Biochemist: The target is the calponin-homology domain of Drosophila melanogaster Protein sickie: RDYAEIYTDWANYYLERAKSKRKVTDLSADCRDGLLLAEVIEAVTSFKVPDLVKKPKNQQQMFDNVNSCLHVLRSQSVGGLENITTNDICAGRLKAVLALFFALSRFKQ

The starting nanobody, numbered sequentially like the target, is: QGQLVESGGGLVQPGGSLRLSCADAGDISTYLYMAWYRQAPGKERELVARIFSDVTTSYADFVKGRFTISRDNAKSTLYLQMNSLKPEDTAMYYCARVVVLDSGPVTYYWGQGTRVTVSA

Folding the sequences together gives this model.
Amino acid sequence: RDYAEIYTDWANYYLERAKSKRKVTDLSADCRDGLLLAEVIEAVTSFKVPDLVKKPKNQQQMFDNVNSCLHVLRSQSVGGLENITTNDICAGRLKAVLALFFALSRFKQ
Amino acid sequence: QGQLVESGGGLVQPGGSLRLSCADAGDISTYLYMAWYRQAPGKERELVARIFSDVTTSYADFVKGRFTISRDNAKSTLYLQMNSLKPEDTAMYYCARVVVLDSGPVTYYWGQGTRVTVSA
Repeated sequence: RDYAEIYTDWANYYLERAKSKRKVTDLSADCRDGLLLAEVIEAVTSFKVPDLVKKPKNQQQMFDNVNSCLHVLRSQSVGGLENITTNDICAGRLKAVLALFFALSRFKQ
Repeated sequence: QGQLVESGGGLVQPGGSLRLSCADAGDISTYLYMAWYRQAPGKERELVARIFSDVTTSYADFVKGRFTISRDNAKSTLYLQMNSLKPEDTAMYYCARVVVLDSGPVTYYWGQGTRVTVSA
């Protein structure tokens, strides 16, 4: 079983229920801009991520979006995020992305 | 709930500098980030800079390295150092504490604002 496939299906289930126009096709790559990740967070947890850059034009703006996502989750006491950095997510590092979705899925349960 | 109190605004010539201060008596463990926003006449309020609880920072594109946000935890004070000011920076500047309440909405605690005017 591929955990990237499992979390892709899991994320898309919530995005569809939230009537999102976005769909996850490559979990780690699609999280890099922070916008899809923010939509998944809101769809799963109802936590809104404030002050997103809606059309990020460079890596710094993507970093700002992802950073906001991670800080929202930490402020809501989502556990298991201690070793996940904003840079890891922005780099599309699969191990970090999987750890993030594991933390989200556990929090949702 | 502590009241956010901004100061340091004023009239300055283009190229000048100002340092804005925001006194915040709130509990640091209860916020997502603190930030400076600005609102020019006839425009929507916009994010200028923010500093997260882990002290990471981010800036709006128009800042372009001219402004620096910082926080002095011992004094519970947020700062915005503004250098190389331009007429386009003329606005009311607001300090905010941005909080994500448990199971609730994002909540902004606003100060009253301090006016910055950049004109020849």

Structural biologist: Every structure and outcome here is computed rather than measured, with each effect drawn from comparing predicted interfaces.

Biochemist: Would the F52Y, D102R mutant bind more weakly than the starting design, or more strongly?

Structural biologist: Much more strongly, by prediction, so it becomes the parent. In CDR2, Phe52 rests against the target's Ser68 and His71. Tyr52 keeps the His71 packing and hydrogen-bonds to Ser68, as its added hydroxyl allows, although binder Thr56 loses its bond to target Asn67. In CDR3, Asp102 grazes target Gln76, while Arg102 finds no lasting partner. The contacts point toward the tyrosine, but the two effects cannot be separated.

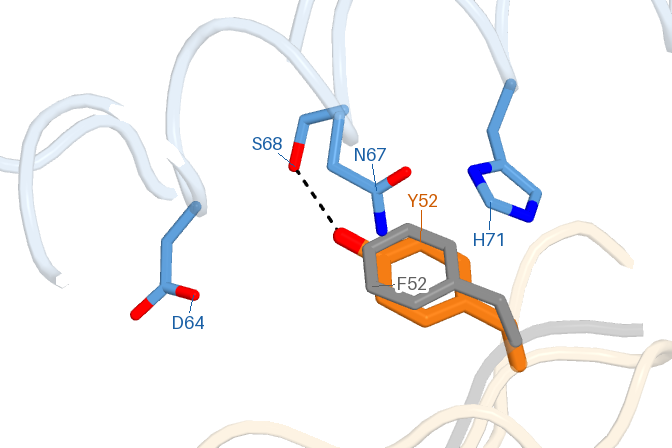
F52Y, with the old side chain in gray, the new in orange, and target Asp64, Asn67, Ser68 and His71 in blue. The close-ups each come from a single predicted structure, whose polar contacts are dashed; the discussion ignores those that don't recur across predictions.

Biochemist: Is T30N a gain-of-affinity substitution?

Structural biologist: No, predicted affinity is about the same, and the parent stays. Neither threonine nor asparagine at this CDR1 position holds on to the target. Binder Tyr52 picks up packing against target Ser68, to no evident benefit.

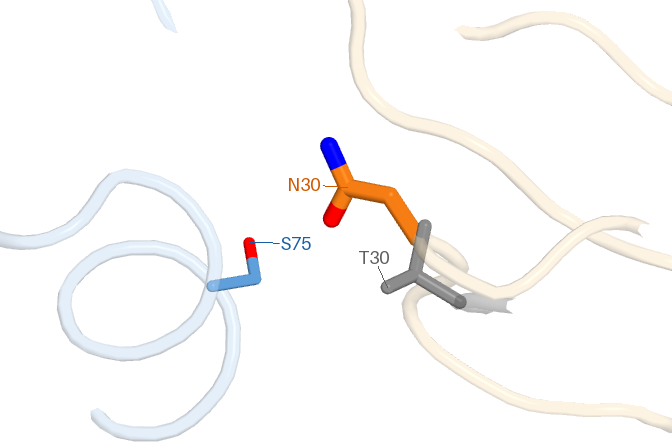
T30N, shown with target Ser75.

Biochemist: Judge the Y59H mutant: does binding drop?

Structural biologist: No, modelled binding holds steady, and the substitution is not kept. Tyrosine and histidine at this CDR2 position both just brush target Asp64, so there is probably little to gain or lose.

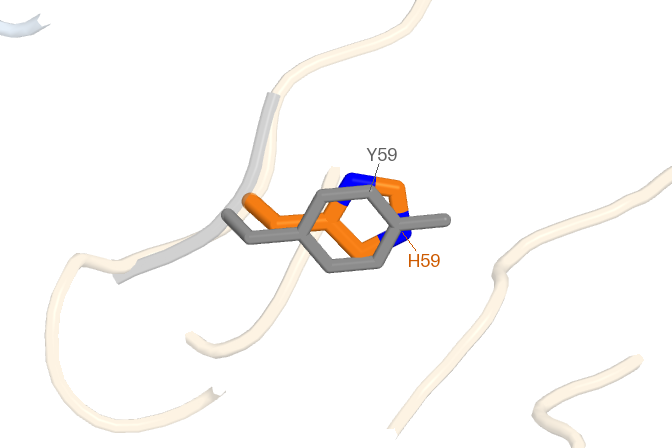
Y59H, with no target residue near enough to draw.

Biochemist: What would you expect Y52I with Y108Q to do to binding, if anything?

Structural biologist: I would expect them to weaken it greatly, so the parent stands. Binder Tyr52 engages target Ser68 and His71, and Tyr108 in CDR3 hydrogen-bonds to target Asp51. The mutant cannot be placed reliably, leaving its contacts unknown. Isoleucine lacks both ring and hydroxyl, and glutamine has less reach than tyrosine, so either could be responsible.

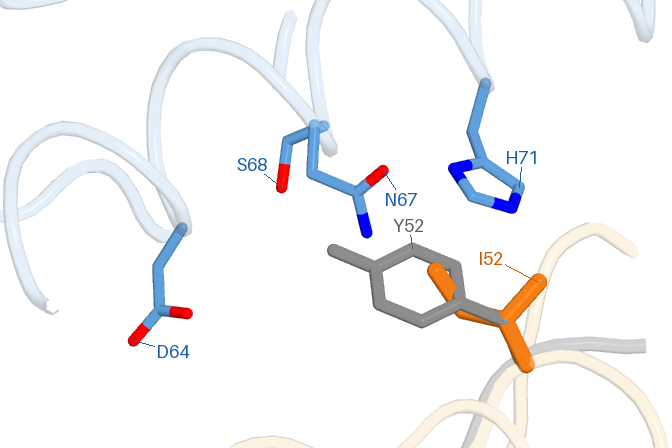
Y52I, overlaid on the parent's pose, with target Asp64, Asn67, Ser68 and His71.

Biochemist: Could V55G with R102G weaken the interaction?

Structural biologist: Unlikely; they are predicted to strengthen it, and both carry forward. Binder Arg102 has no stable contact, whereas Gly102 hydrogen-bonds through its backbone to target Gln76. Position 55 in CDR2 has no steady partner before or after. Glycine permits backbone shapes that other residues resist, which might help either loop settle.

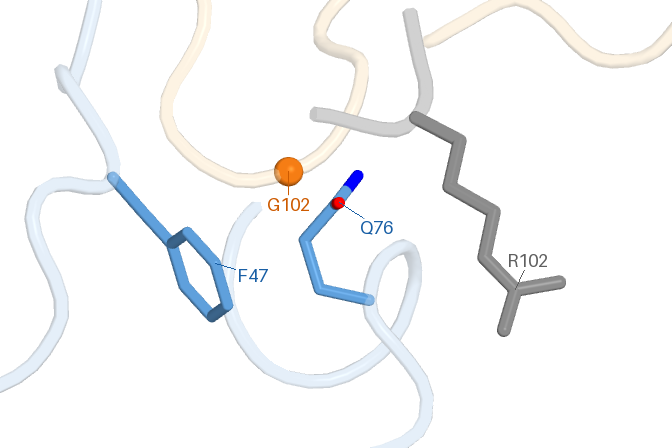
R102G, with the old binder overlaid on the new pose, beside target Phe47 and Gln76.

Biochemist: Does binding rise after Y52W and Y108K?

Structural biologist: No, computed binding falls sharply, and neither is kept. Binder Tyr52 lies against target His71, and Trp52 covers both that residue and Ser68. Binder Lys108 replaces the tyrosine's hydrogen bond to target Asp51 with a salt bridge, while binder Thr56 loses its bond to His71. These contacts hardly explain so large a fall. Perhaps tryptophan disturbs its neighbours, or the salt bridge fails to repay the cost of stripping water from lysine.

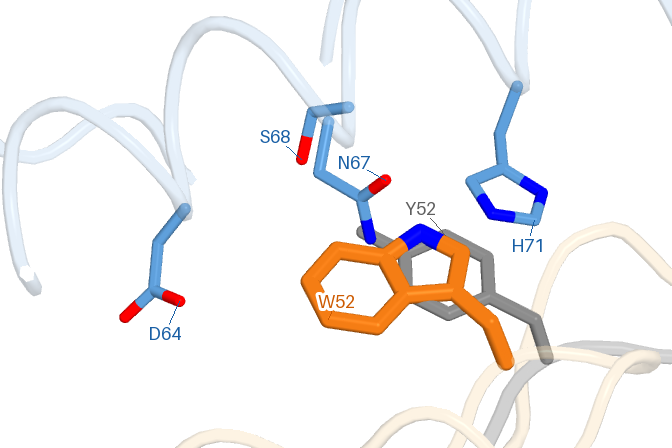
Y52W, shown with target Asp64, Asn67, Ser68 and His71.

Biochemist: Would the G102S, Y108F mutant be a weaker or a stronger binder than the parent?

Structural biologist: Far weaker, the prediction says, so it is set aside. In the parent, Gly102 bonds through its backbone to target Gln76, and Tyr108 bonds to target Asp51. No trustworthy arrangement emerges for the mutant. Phenylalanine lacks the hydroxyl needed for the Asp51 bond, a plausible cause, though serine could also restrict the loop.

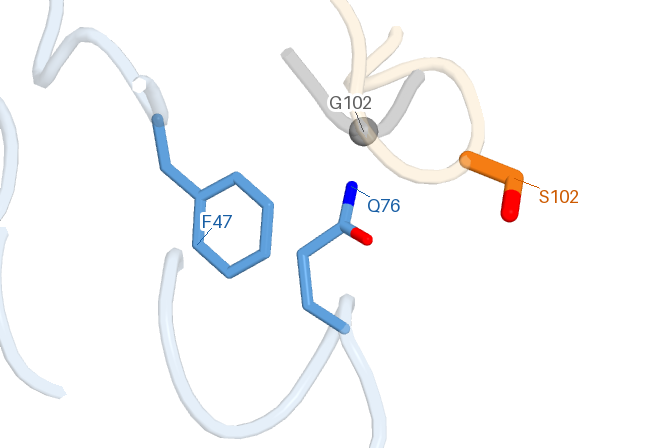
G102S, shown with target Phe47 and Gln76.

Biochemist: Do T30N and L101H together bring a gain in affinity?

Structural biologist: Yes, predicted affinity improves, making this the new parent. Binder residue 30 still has no steady contact, and His101 in CDR3 only skims target Gln76, as the leucine does. Neighbouring Val100 gains packing against Gln76, suggesting a small loop adjustment. Since T30N alone is neutral in an earlier parent, L101H is the likelier contributor.

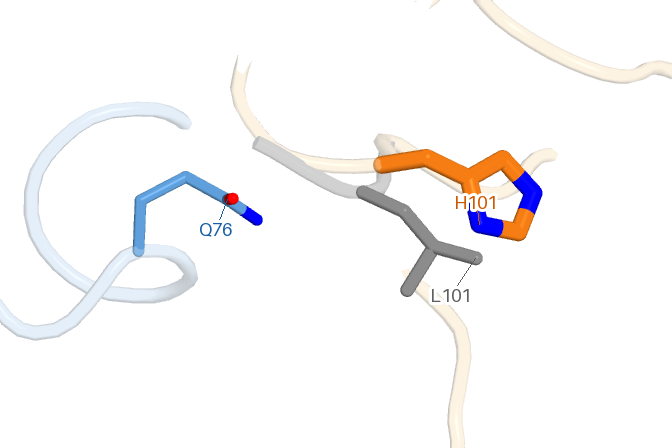
L101H, shown with target Gln76.

Biochemist: How about G102R: does binding drop?

Structural biologist: No, modelled binding climbs, and the arginine is carried forward. Gly102 offers only its backbone bond to target Gln76. Arg102 lies against target Phe47 and Phe107 and hydrogen-bonds to the Gln76 backbone, while binder Val100 gains contact with target Pro50. Arginine's long chain and flat, charged tip suit aromatic rings. It has no such contacts in an earlier parent, so its value probably depends on the surrounding residues.

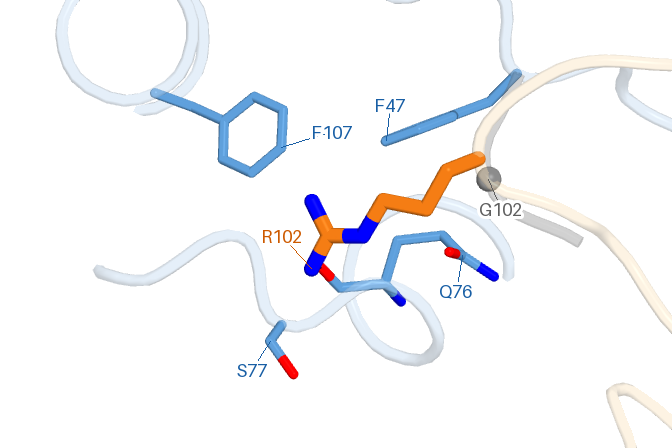
G102R, shown with target Phe47, Gln76, Ser77 and Phe107.

Biochemist: What should S58T with R102G do to the strength of binding?

Structural biologist: They are expected to weaken it, so the parent remains. In CDR2, Thr58 sits against target Asp64, which serine hardly reaches. But Gly102 gives up target Phe47 and Phe107, leaving a backbone bond to Gln76. Binder Val100 also loses target Pro50, and binder Thr56 trades its hydrogen bond to target His71 for packing. Losing the arginine is the likely cause, given its benefit as a single substitution.

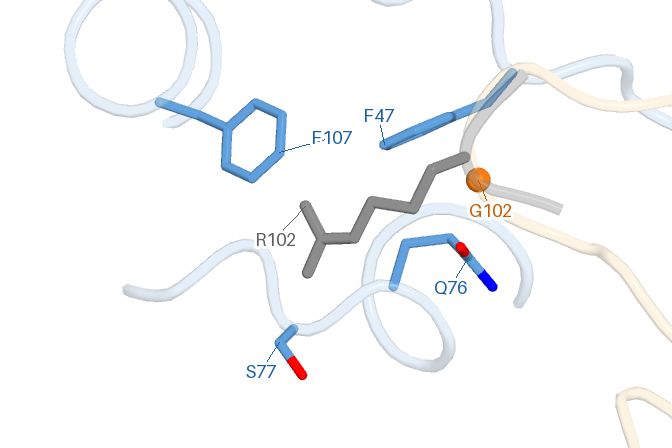
R102G, shown with target Phe47, Gln76, Ser77 and Phe107.

Biochemist: Could Y52R with Y108F weaken the interaction?

Structural biologist: Yes, a severe weakening is predicted, and both are dropped. The parent's Tyr52 rests on target Ser68 and His71, while its Tyr108 both packs against and bonds to target Asp51. The mutant has no dependable pose to inspect. The missing hydroxyl at 108 is again a suspect, but so is exchanging the ring at 52 for a flexible, charged chain.

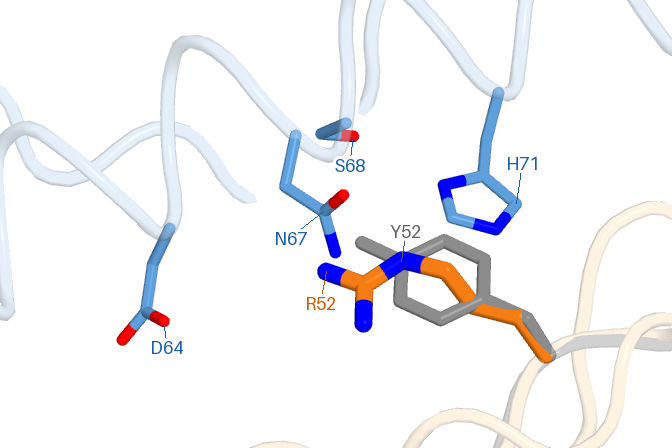
Y52R, overlaid on the parent's pose, with target Asp64, Asn67, Ser68 and His71.

Biochemist: Does binding rise with L32F and V98L?

Structural biologist: No, computed binding falls steeply, so the parent is unchanged. Leu32 in CDR1 nestles against target Pro50, His71 and Val72, and Val98 in CDR3 also meets Pro50. Where the mutant would sit is uncertain. Both replacements are hydrophobic but larger, which suggests this patch has little spare room.

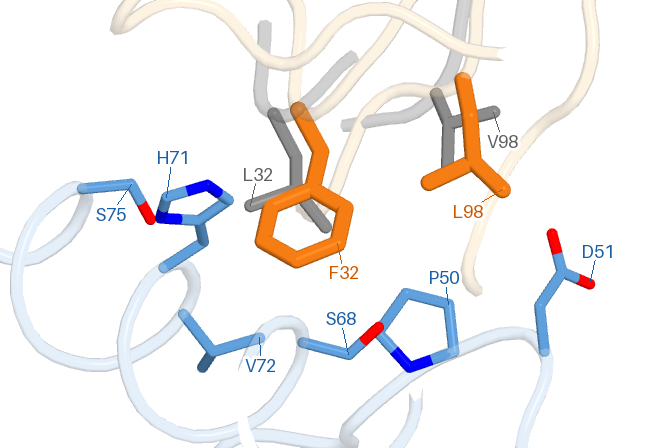
L32F and V98L, shown with target Pro50, Asp51, Ser68, His71, Val72 and Ser75.

Biochemist: Would the Y52K, Y59F mutant bind less tightly or more tightly?

Structural biologist: Much less tightly, by prediction, and it is not kept. In the parent, Tyr52 covers target Ser68 and His71, while Tyr59 merely grazes target Asp64. The mutant's placement is too doubtful to yield contacts. Because position 59 tolerates histidine, losing the ring at 52 seems the likelier problem.

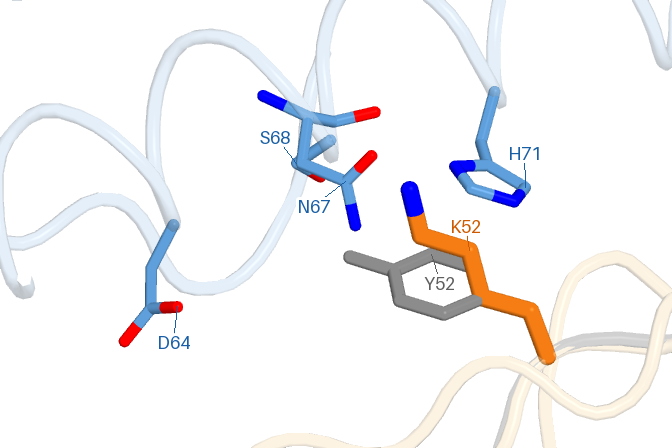
Y52K, overlaid on the parent's pose, with target Asp64, Asn67, Ser68 and His71.

Biochemist: Is G104Y a gain-of-affinity substitution?

Structural biologist: No, it reduces predicted affinity, so glycine stays. Gly104 in CDR3 lightly touches target Lys48. The tyrosine finds no lasting partner, and binder Tyr52 loses its packing against target Ser68. The loop may need glycine's flexibility, though the contacts do not establish that.

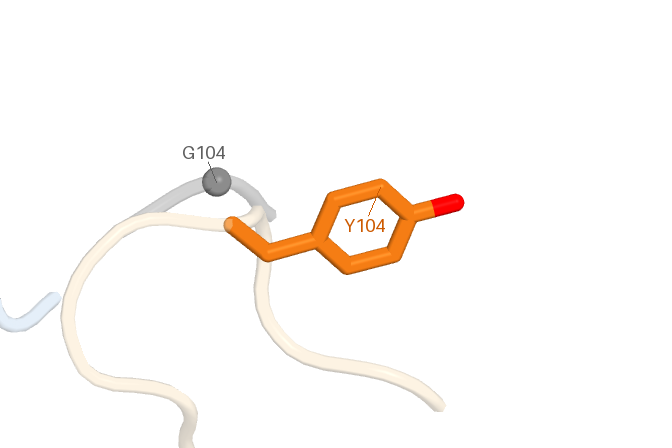
G104Y, with no target residue near enough to draw.

Biochemist: Judge H101G with R102G: does binding drop?

Structural biologist: Yes, modelled binding drops, and the parent stands. Binder residue 101 only skims target Phe47 and Gln76 either way. Gly102 does no more than that, forfeiting the arginine's aromatic packing and hydrogen bond, and binder Val100 loses target Pro50. A new bond between the backbones of binder Gly104 and target Lys48 apparently cannot compensate.

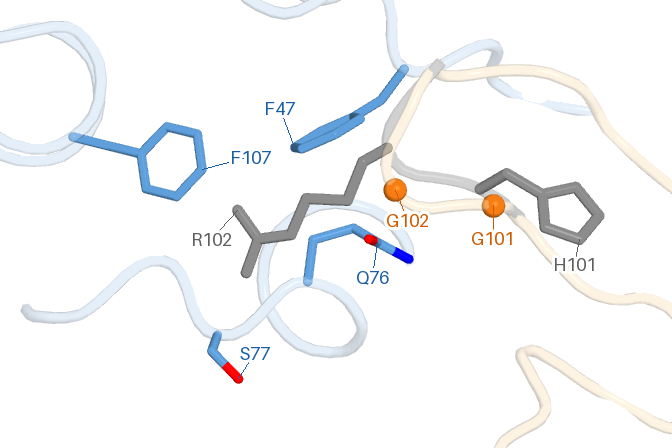
H101G and R102G, shown with target Phe47, Gln76, Ser77 and Phe107.

Biochemist: What would you expect from V106Y with Y108H?

Structural biologist: Much weaker predicted binding, so neither is adopted. In CDR3, Val106 rests on target Lys48 and Pro50, and Tyr106 adds Val49. His108 keeps a hydrogen bond to target Asp51 but loses the tyrosine's packing there. Binder Gly104 gains a backbone bond to Lys48, while binder Tyr52 and Arg102 lose packing against target Ser68 and Phe47, respectively. Extra bulk at 106 or shorter reach at 108 may shift the whole fit.

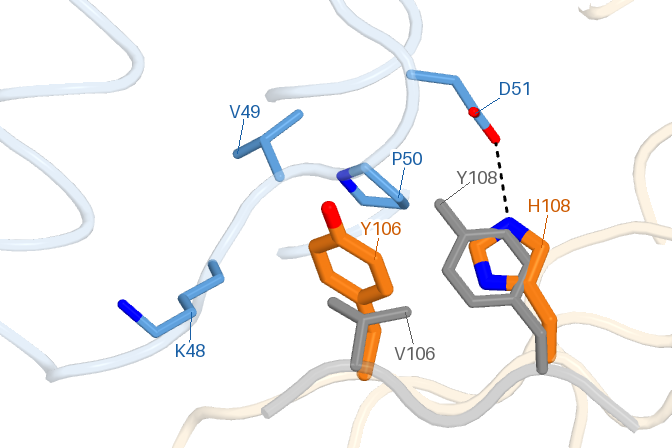
V106Y and Y108H, shown with target Lys48, Val49, Pro50 and Asp51.

Biochemist: Which design ranks highest overall?

Structural biologist: The one carrying T30N, F52Y, V55G, L101H and D102R. Its interface is confidently modelled, and it is predicted to bind far better than the start: QGQLVESGGGLVQPGGSLRLSCADAGDISNYLYMAWYRQAPGKERELVARIYSDGTTSYADFVKGRFTISRDNAKSTLYLQMNSLKPEDTAMYYCARVVVHRSGPVTYYWGQGTRVTVSA

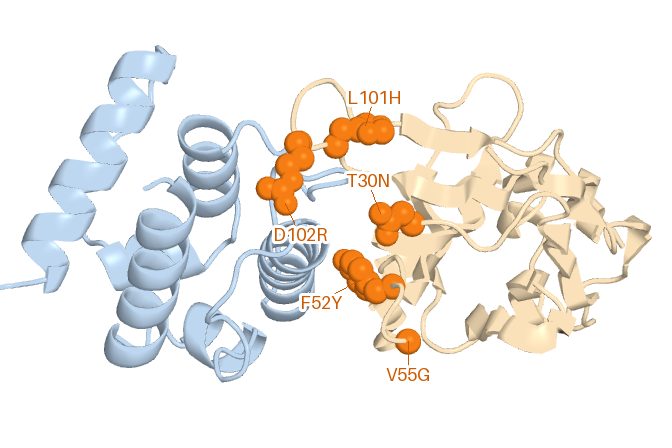
The final complex, with the target pale blue, the binder pale orange and side chains that differ from the start as orange spheres.

Biochemist: So what does this target want from a binder?

Structural biologist: The predictions favor tyrosine hydroxyls around target Asp51, supplied by binder Tyr33, Tyr37 and Tyr108. Beside it, target Pro50 suits the modestly sized hydrophobic side chains of binder Leu32, Val98, Val100 and Val106. On the target helix bearing Ser68 and His71, the favored ring is binder Tyr52, with polar Asp54 and Thr56 bonding to His71. CDR3 holds target Gln76 through Val100 and Arg102, and in this background the arginine also reaches target Phe47 and Phe107.

The predictions argue against trimming that arginine to glycine in the final design, putting tyrosine at 104, or enlarging 32 and 98 together. Every mutant that replaces Tyr52 or Tyr108 fares far worse, although each carries a second substitution, so the individual costs remain uncertain.